Binder replacements at the surface of a TfoX N-terminal domain-containing protein

The binder covers a patch of aromatic and methionine side chains on the target's strands and loops, bordered by charged residues. The target is a TfoX N-terminal domain-containing protein from Pseudomonadota, possibly a single domain of it, and the binder is a helical miniprotein of 76 residues.

Target sequence: MRARSEYLDWLIDELAPLGPIRARRMFGAWGLYCDEAFFAIVDDDVLYLKADDVSRAAFVAAATRPFSYAVRGKTQTMSYYTLPDAALDDTSELLRWARTAFEAALRAQATKRKS

Starting binder sequence: GLSPEEKAAKKEIEKKEANAPKPEEAKHPNQATKEDYAMFIDVLEKGDADDRKLMALLYAKSQGVYPEAFYYLLNP

Computed backbone of the complex, before any changes:
């Protein structure tokens, strides 16, 4: 049985000002949605936020790390990034970074409707 | 609409879902359940290519294997 961690519960509470937050299980991780837009995962109690071509530079400039995993000996890197450690201790910064990810998720939804 | 490759991945996921336990039946934290596979299908249908690749990677990390049907999701 996979229960929500204290860290995930804390995150959901901190992110509530962003909008309606939902967490769904994802093979040992949790996917986070705001207003039905998928914008983040929590894996091993590490938050990774969705970035796109508009926002990625900010995450890189902050020296955060992308989610990565080796499949069959090849490292796969995702456009989902951690936050600076200091941001986890500052609610306004946490919300600023999370809003950036939410906006990337909204842009992705808008792009799909043009296809 | 899903591409032919995405449809093939969906069929593999549905096959695994049918054979997976319900969440309350799982015996180990790493055992994938019907809920996990339903989530994978949702992301396959509603997500962008990055979301789909992310789900494939989470599956691989969790299960320790990577079916041939999912290879396209890593390199669309």
């Amino acid at each position: 049985m996979r229960a929500r961690s204290e860290y995930l519960d804390w995150l959901i509470d901190e992110l509530a000002p962003l909008g309606p937050i939902r967490a769904r299980r994802m093979f040992g991780a949790w996917g986070l949605y705001c207003d039905e837009a998928f914008f983040a995962i929590v894996d091993d109690d590490v938050l990774y936020l969705k970035a796109d071509d508009v926002s990625r530079a900010a995450f890189v400039a902050a020296a955060t790390r992308p989610f990565s995993y080796a499949v069959r000996g090849k490292t796969q890197t995702m456009s989902y990034y951690t936050l600076p450690d200091a941001a986890l201790d500052d609610t306004s910064e946490l919300l600023r970074w999370a809003r950036t990810a939410f906006e990337a998720a909204l842009r992705a939804q808008a792009t799909k409707r043009k296809s | 609409g899903l591409s032919p490759e995405e449809k093939a991945a969906k069929k593999e996921i549905e096959k695994k879902e049918a054979n997976a336990p319900k969440p309350e039946e799982a015996k180990h934290p790493n055992q994938a359940t019907k809920e996990d596979y339903a989530m994978f299908i949702d992301v396959l249908e509603k997500g962008d290519a990055d979301d789909r690749k992310l789900m494939a990677l989470l599956y691989a990390k969790s299960q320790g294997v990577y079916p041939e049907a999912f290879y396209y999701l890593l390199n669309p």

All structures and outcomes here are computed predictions, and no binding has been measured. Each trial makes replacements in the binder and is compared with the working design, the best so far, which at first is the starting sequence.

1. Asp48 to Pro changes a loop residue that forms a salt bridge with target Lys50. Lys61 to Arg changes a helix 3 residue that pairs with target Asp43 and Asp44 and rests on Tyr69. Which binds more strongly, this variant or the working design? Prediction: Neither; they look equivalent. Pro48 meets target Ala108, and Arg61 keeps target Asp43 and Tyr69. A new salt bridge from binder Glu6 to target Arg113 may offset the lost pairings.

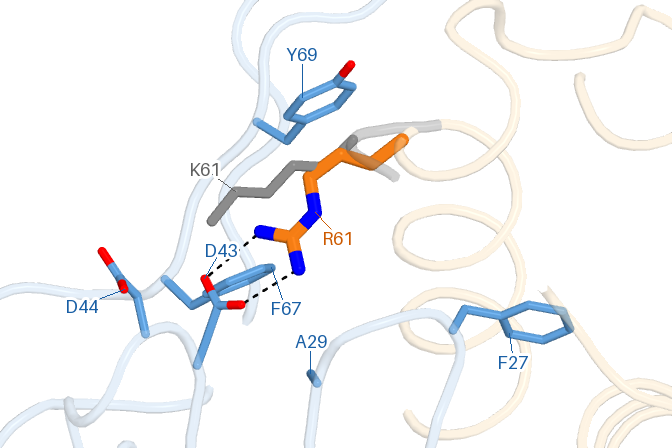
Lys61 to Arg, with the old side chain gray, the new one orange, and target residues including Asp43, Asp44 and Tyr69 blue. These views use one predicted model apiece and draw its polar contacts as dashes; the text follows the consensus of the predictions, so the two can differ.

2. Glu35 to Asp shortens a helix 2 residue that has no lasting contact with the target. Would dropping this variant mean missing a better binder? Prediction: No, it binds about the same. Asp35 also finds no regular partner, which probably explains why length matters little.

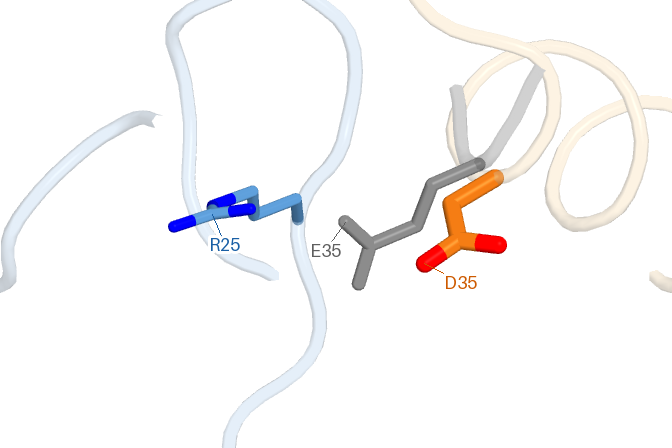
Glu35 to Asp, near target Arg25.

3. Tyr37 to Phe alters a helix 2 ring lying against target Phe27, while Lys61 to Ile replaces the partner of target Asp43, Asp44 and Tyr69. Is this variant a stronger binder than the working design? Prediction: No, far weaker. The binder cannot be placed reliably on the target. Losing the positive charge beside the aspartates is a plausible cause, but neither replacement is tested alone.

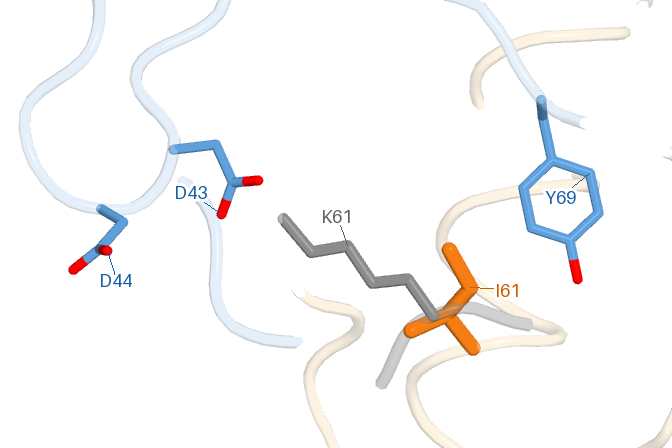
Lys61 to Ile, with target Asp43, Asp44 and Tyr69.

4. Asp36 to Met replaces a helix 2 residue that pairs with target Arg2, touches target Phe27 and hydrogen-bonds to its backbone. Gly47 to Trp enlarges a loop residue that grazes target Lys112. How does the variant rank against the working design? Prediction: The working design binds far more strongly. The variant's modelled placement is too uncertain to read, and this trial alone cannot assign the blame.

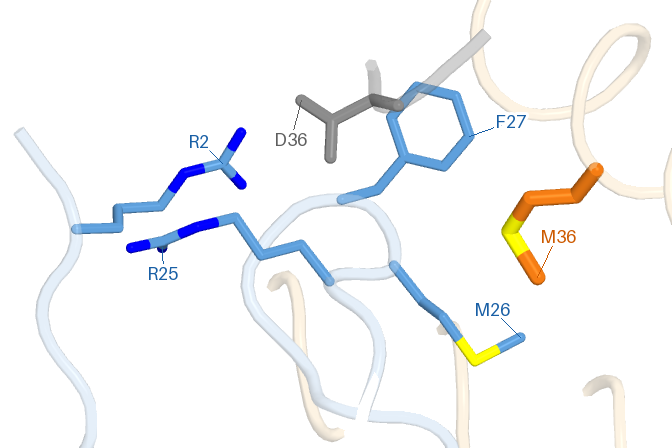
Asp36 to Met, laid onto the working design's pose beside target Arg2 and Phe27.

5. Gly47 to Trp now comes alone, in the loop that brushes target Lys112. Would leaving it out forfeit a better binder? Prediction: No, binding is about the same. Trp47 reaches target Met26, Tyr33 and Phe38, but binder Asp42 loses target Arg24 and binder Asp51 loses target Phe38, so the changes may cancel. This points to Asp36 to Met as the problem in trial 4.

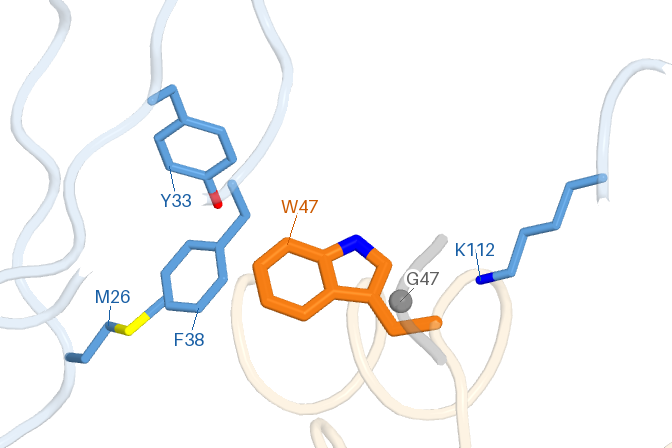
Gly47 to Trp, with target Met26, Tyr33, Phe38 and Lys112.

6. Asp36 to Ile puts a branched hydrocarbon where the acid engages target Arg2 and the Phe27 backbone. Does this variant bind more strongly? Prediction: No, far more weakly. No dependable bound arrangement emerges. Neither the isoleucine nor the methionine side chain can reproduce the carboxylate's polar bonds, which likely explains both losses.

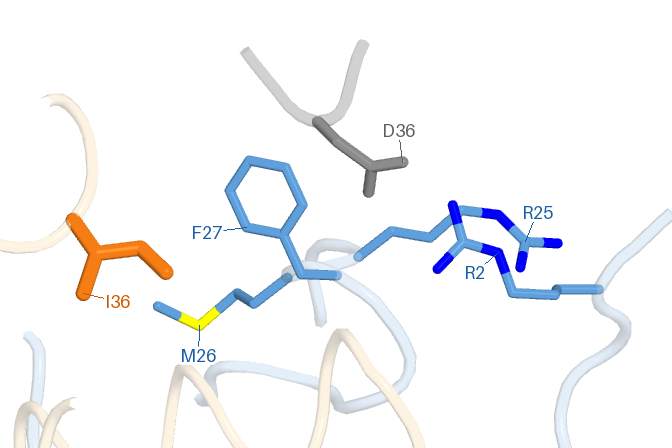
Asp36 to Ile, superimposed on the working design's pose with target Arg2, Arg25, Met26 and Phe27.

7. Tyr72 to Phe removes a hydroxyl from a helix 4 residue with no consistent target partner. Which binds more strongly, the variant or the working design? Prediction: They look equivalent. Binder Leu58 picks up target Ile41, but Phe72 stays off the interface, where the hydroxyl presumably contributes little.

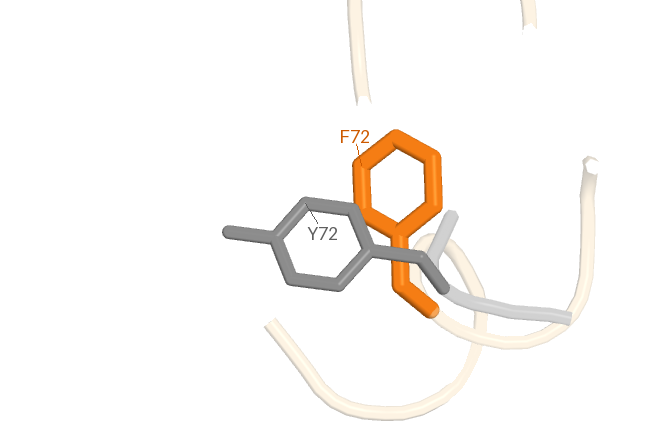
Tyr72 to Phe, with no target residue near enough to draw.

8. Asp50 to Met changes a helix 3 residue that only skims target Lys50 and Met78. Would discarding it cost us a better binder? Prediction: No, it binds about as well. Met50 lies against target Lys50, Met78, Ser79 and Tyr80. The added packing may merely compensate for removing an acid near a lysine.

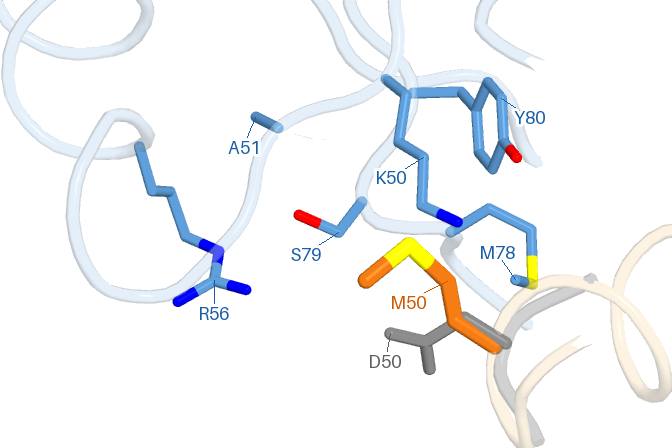
Asp50 to Met, among target Lys50, Met78, Ser79 and Tyr80.

9. Ser62 to Ala takes the hydroxyl from a helix 3 residue touching target Phe27. Is this a stronger binder? Prediction: No, an equivalent one. Ala62 still touches Phe27, suggesting that a small side chain suffices.

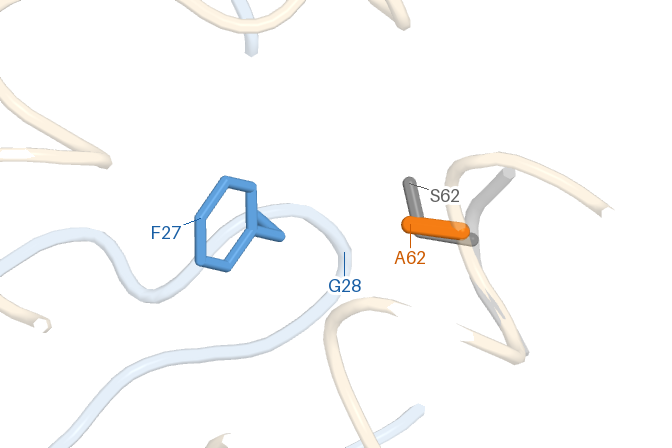
Ser62 to Ala, beside target Phe27 and Gly28.

10. Met39 to Trp enlarges a helix 2 residue that sits against target Arg24, Met26 and Tyr33. Which version binds more strongly? Prediction: The working design does. Trp39 keeps those neighbours, while binder Asp51 loses contact with target Phe38. The rigid ring may be too bulky here, disturbing the fit nearby.

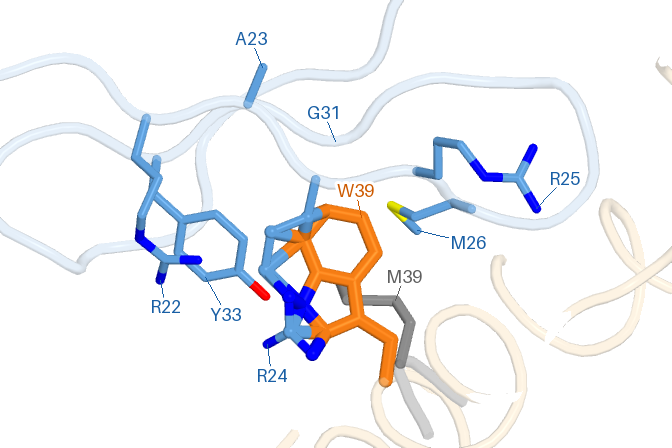
Met39 to Trp, with target Arg24, Met26 and Tyr33.

11. In helix 3, Lys53 to Met replaces a residue that hydrogen-bonds to target Gln76 and touches Met78, and Met55 to Tyr replaces one resting on target Met26 and Phe27. Would skipping this pair mean missing a better binder? Prediction: No, binding declines. Met53 retains only target Met78. Tyr55 keeps its neighbours, but binder Met39 loses target Met26, among other shifts. The missing hydrogen bond or crowding by the ring could be responsible.

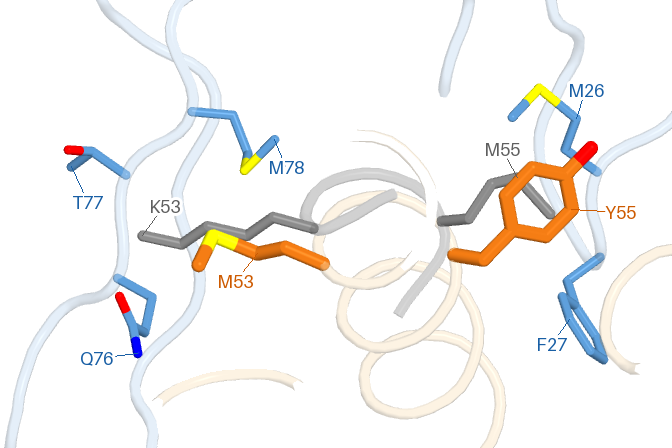
Lys53 to Met and Met55 to Tyr, with target Met26, Phe27, Gln76 and Met78.

12. Tyr66 to Leu changes a loop residue that leans on target Val71. Is the variant stronger than the working design? Prediction: Yes, stronger, and it becomes the working design. Leu66 only grazes target Val71 and Arg72, while binder Glu68 gains a salt bridge to Arg72. A smaller side chain may let this region settle better, though the contacts do not establish the cause.

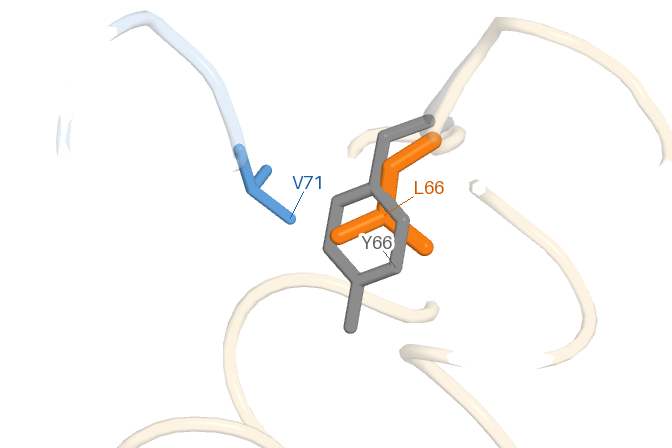
Tyr66 to Leu, next to target Val71.

13. Leu58 to Val shortens a helix 3 residue nestled among target Met26, Ala29, Ile41 and Phe67. Lys61 to Trp replaces the partner of target Asp43 and Asp44. Which ranks higher, this variant or the working design? Prediction: The working design binds far more strongly. The binder shifts, and Val58 reaches only target Met26. Trp61 lies on target Phe67 and Tyr69 without the salt bridges. Poorer hydrophobic filling and lost charge pairing may both contribute.

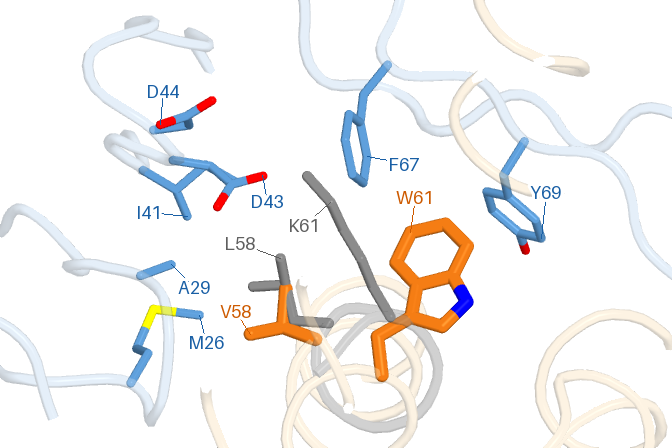
Leu58 to Val and Lys61 to Trp, with target Met26, Ile41, Asp43, Asp44, Phe67 and Tyr69.

14. Arg52 to Lys changes a positive helix 3 residue close to the likewise positive target Lys112. Would dropping it lose a better binder? Prediction: No, it binds about the same. Lys52 remains near that lysine, so any repulsion probably persists.

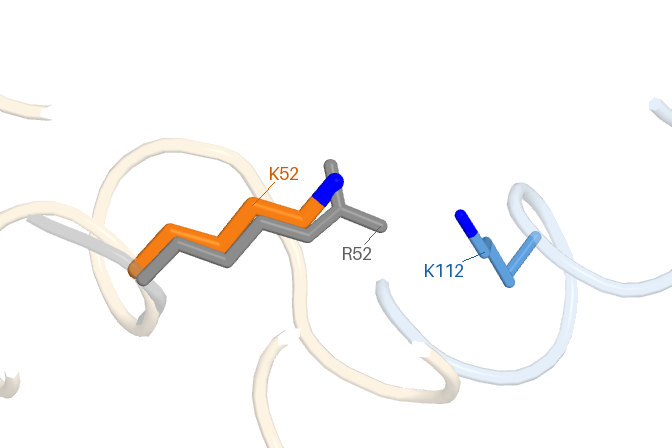
Arg52 to Lys, near target Lys112.

15. Glu35 to Tyr replaces a residue that, in the current working design, touches target Arg25 and forms a salt bridge with it. Is this variant stronger? Prediction: No, equivalent. Tyr35 rests on Arg25 without the charge pairing. Together with trial 2, this suggests a tolerant position.

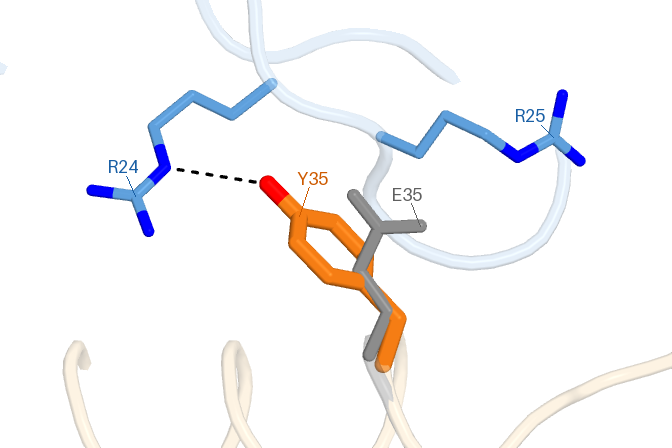
Glu35 to Tyr, with target Arg24 and Arg25.

16. Ala60 to Arg lengthens a helix 3 residue that scarcely reaches target Tyr69 and Val71. Which binds more strongly, the variant or the working design? Prediction: The variant appears stronger, and Arg60 is carried forward. It lies against target Tyr69, while binder Tyr71 gains a hydrogen bond to target Arg72. Arginine's long chain and flat charged tip suit an aromatic neighbour, which may explain the gain.

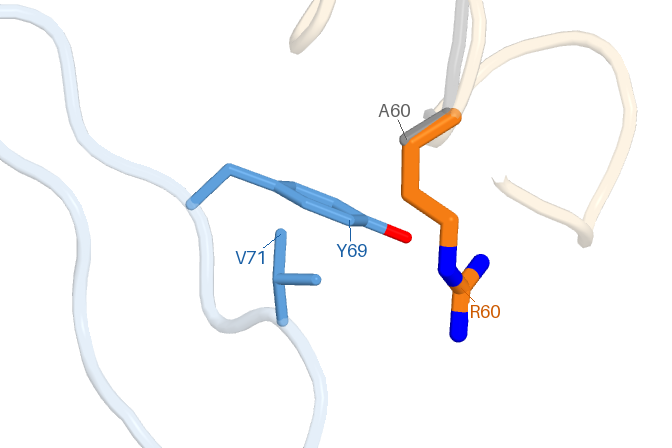
Ala60 to Arg, beside target Tyr69 and Val71.

17. Met39 to Asn changes a residue now touching target Arg24, Met26, Tyr33 and Phe38, and Arg52 to Ser changes the one near target Lys112. Would omitting this pair mean missing a better binder? Prediction: Yes, it binds better, and both replacements join the working design. Asn39 keeps target Arg24 and Met26 and hydrogen-bonds to the Arg25 backbone. Ser52 has no regular target contact, and binder Glu6 now pairs with target Lys112. The new hydrogen bond, relief of repulsion, or both may be responsible.

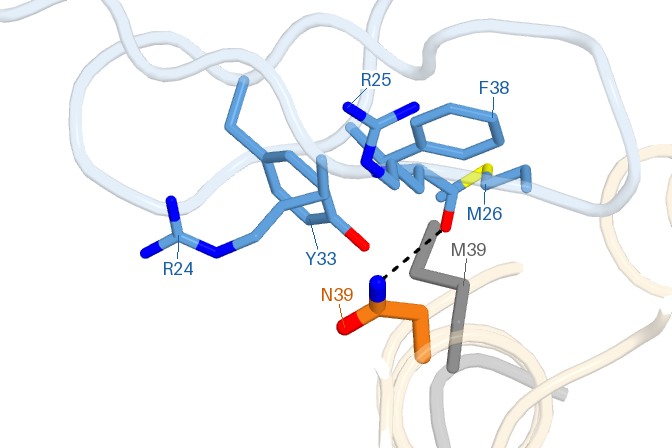
Met39 to Asn, with target Arg24, Arg25, Met26, Tyr33 and Phe38.

18. Asn39 to Ser shortens the residue bonded to the target's Arg25 backbone, and Glu68 to Ala removes the helix 4 acid paired with target Arg72. Is this variant stronger? Prediction: No, equivalent. Ser39 preserves the backbone hydrogen bond, while Ala68 has no lasting target contact. Either small polar residue seems to serve at 39, and the Glu68 salt bridge looks dispensable.

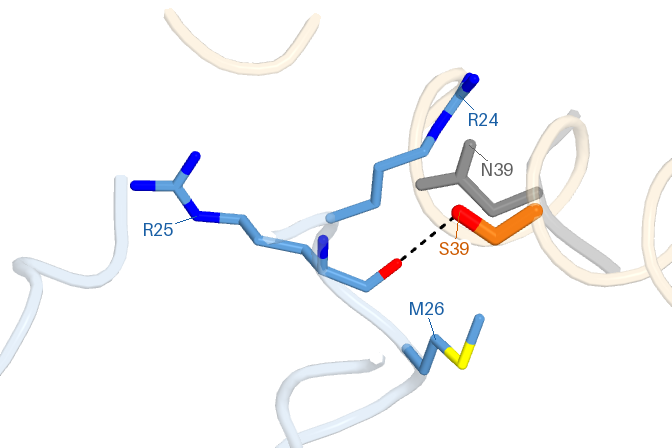
Asn39 to Ser, with target Arg24, Arg25 and Met26.

19. Ser62 to Ala changes a residue that now hydrogen-bonds to the target's Phe27 backbone, and Glu68 to Ala again removes a partner of target Arg72. Which binds more strongly, the variant or the working design? Prediction: Neither; they look alike. Ala62 still touches target Phe27, but the hydrogen bond and salt bridge disappear. In line with trials 9 and 18, neither interaction seems essential.

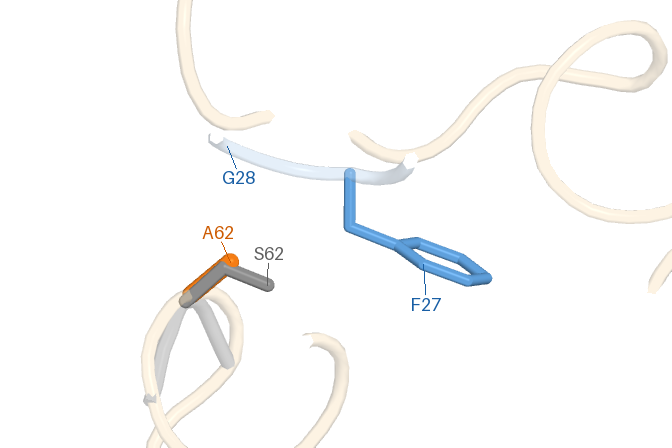
Ser62 to Ala, with target Phe27 and Gly28.

The best design overall is that of trial 17, which carries Met39 to Asn, Arg52 to Ser, Ala60 to Arg and Tyr66 to Leu. Its modelled interface is confident, and it is predicted to bind far better than the start.

Final binder sequence: GLSPEEKAAKKEIEKKEANAPKPEEAKHPNQATKEDYANFIDVLEKGDADDSKLMALLYRKSQGVLPEAFYYLLNP

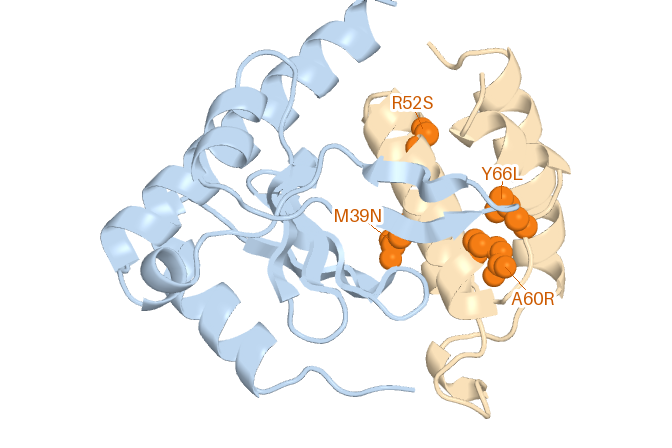
The whole final complex, with the target pale blue, the binder pale orange and the side chains that differ from the start as orange spheres.

What does this target want from a binder? The predictions favor a hydrophobic centre. Binder Leu54, Met55, Leu57 and Leu58 cover target Met26, Phe27, Phe38, Ile41, Phe67 and Met78, while binder Tyr37, Phe40 and Tyr59 surround target Phe27. This picture rests mainly on modelled contacts, since none of these residues is replaced alone.

Around that centre, they favor specific polar partners. The clearest is binder Asp36, at the target's Phe27 backbone. A positive residue at binder position 61 suits target Asp43 and Asp44, and arginine at 60 suits target Tyr69. Leucine is preferred to tyrosine at 66. A small hydrogen-bonding residue at 39 and neutral serine at 52 are favored as a pair. Binder positions 35, 47, 48, 50, 62, 68 and 72 tolerate the replacements tried, and extra contacts there bring no predicted gain.

The predictions argue against hydrophobic residues at 36 and tryptophan at 39. On the less certain evidence of paired replacements, they also disfavor removing the charge at 61, shortening Leu58, and combining methionine at 53 with tyrosine at 55.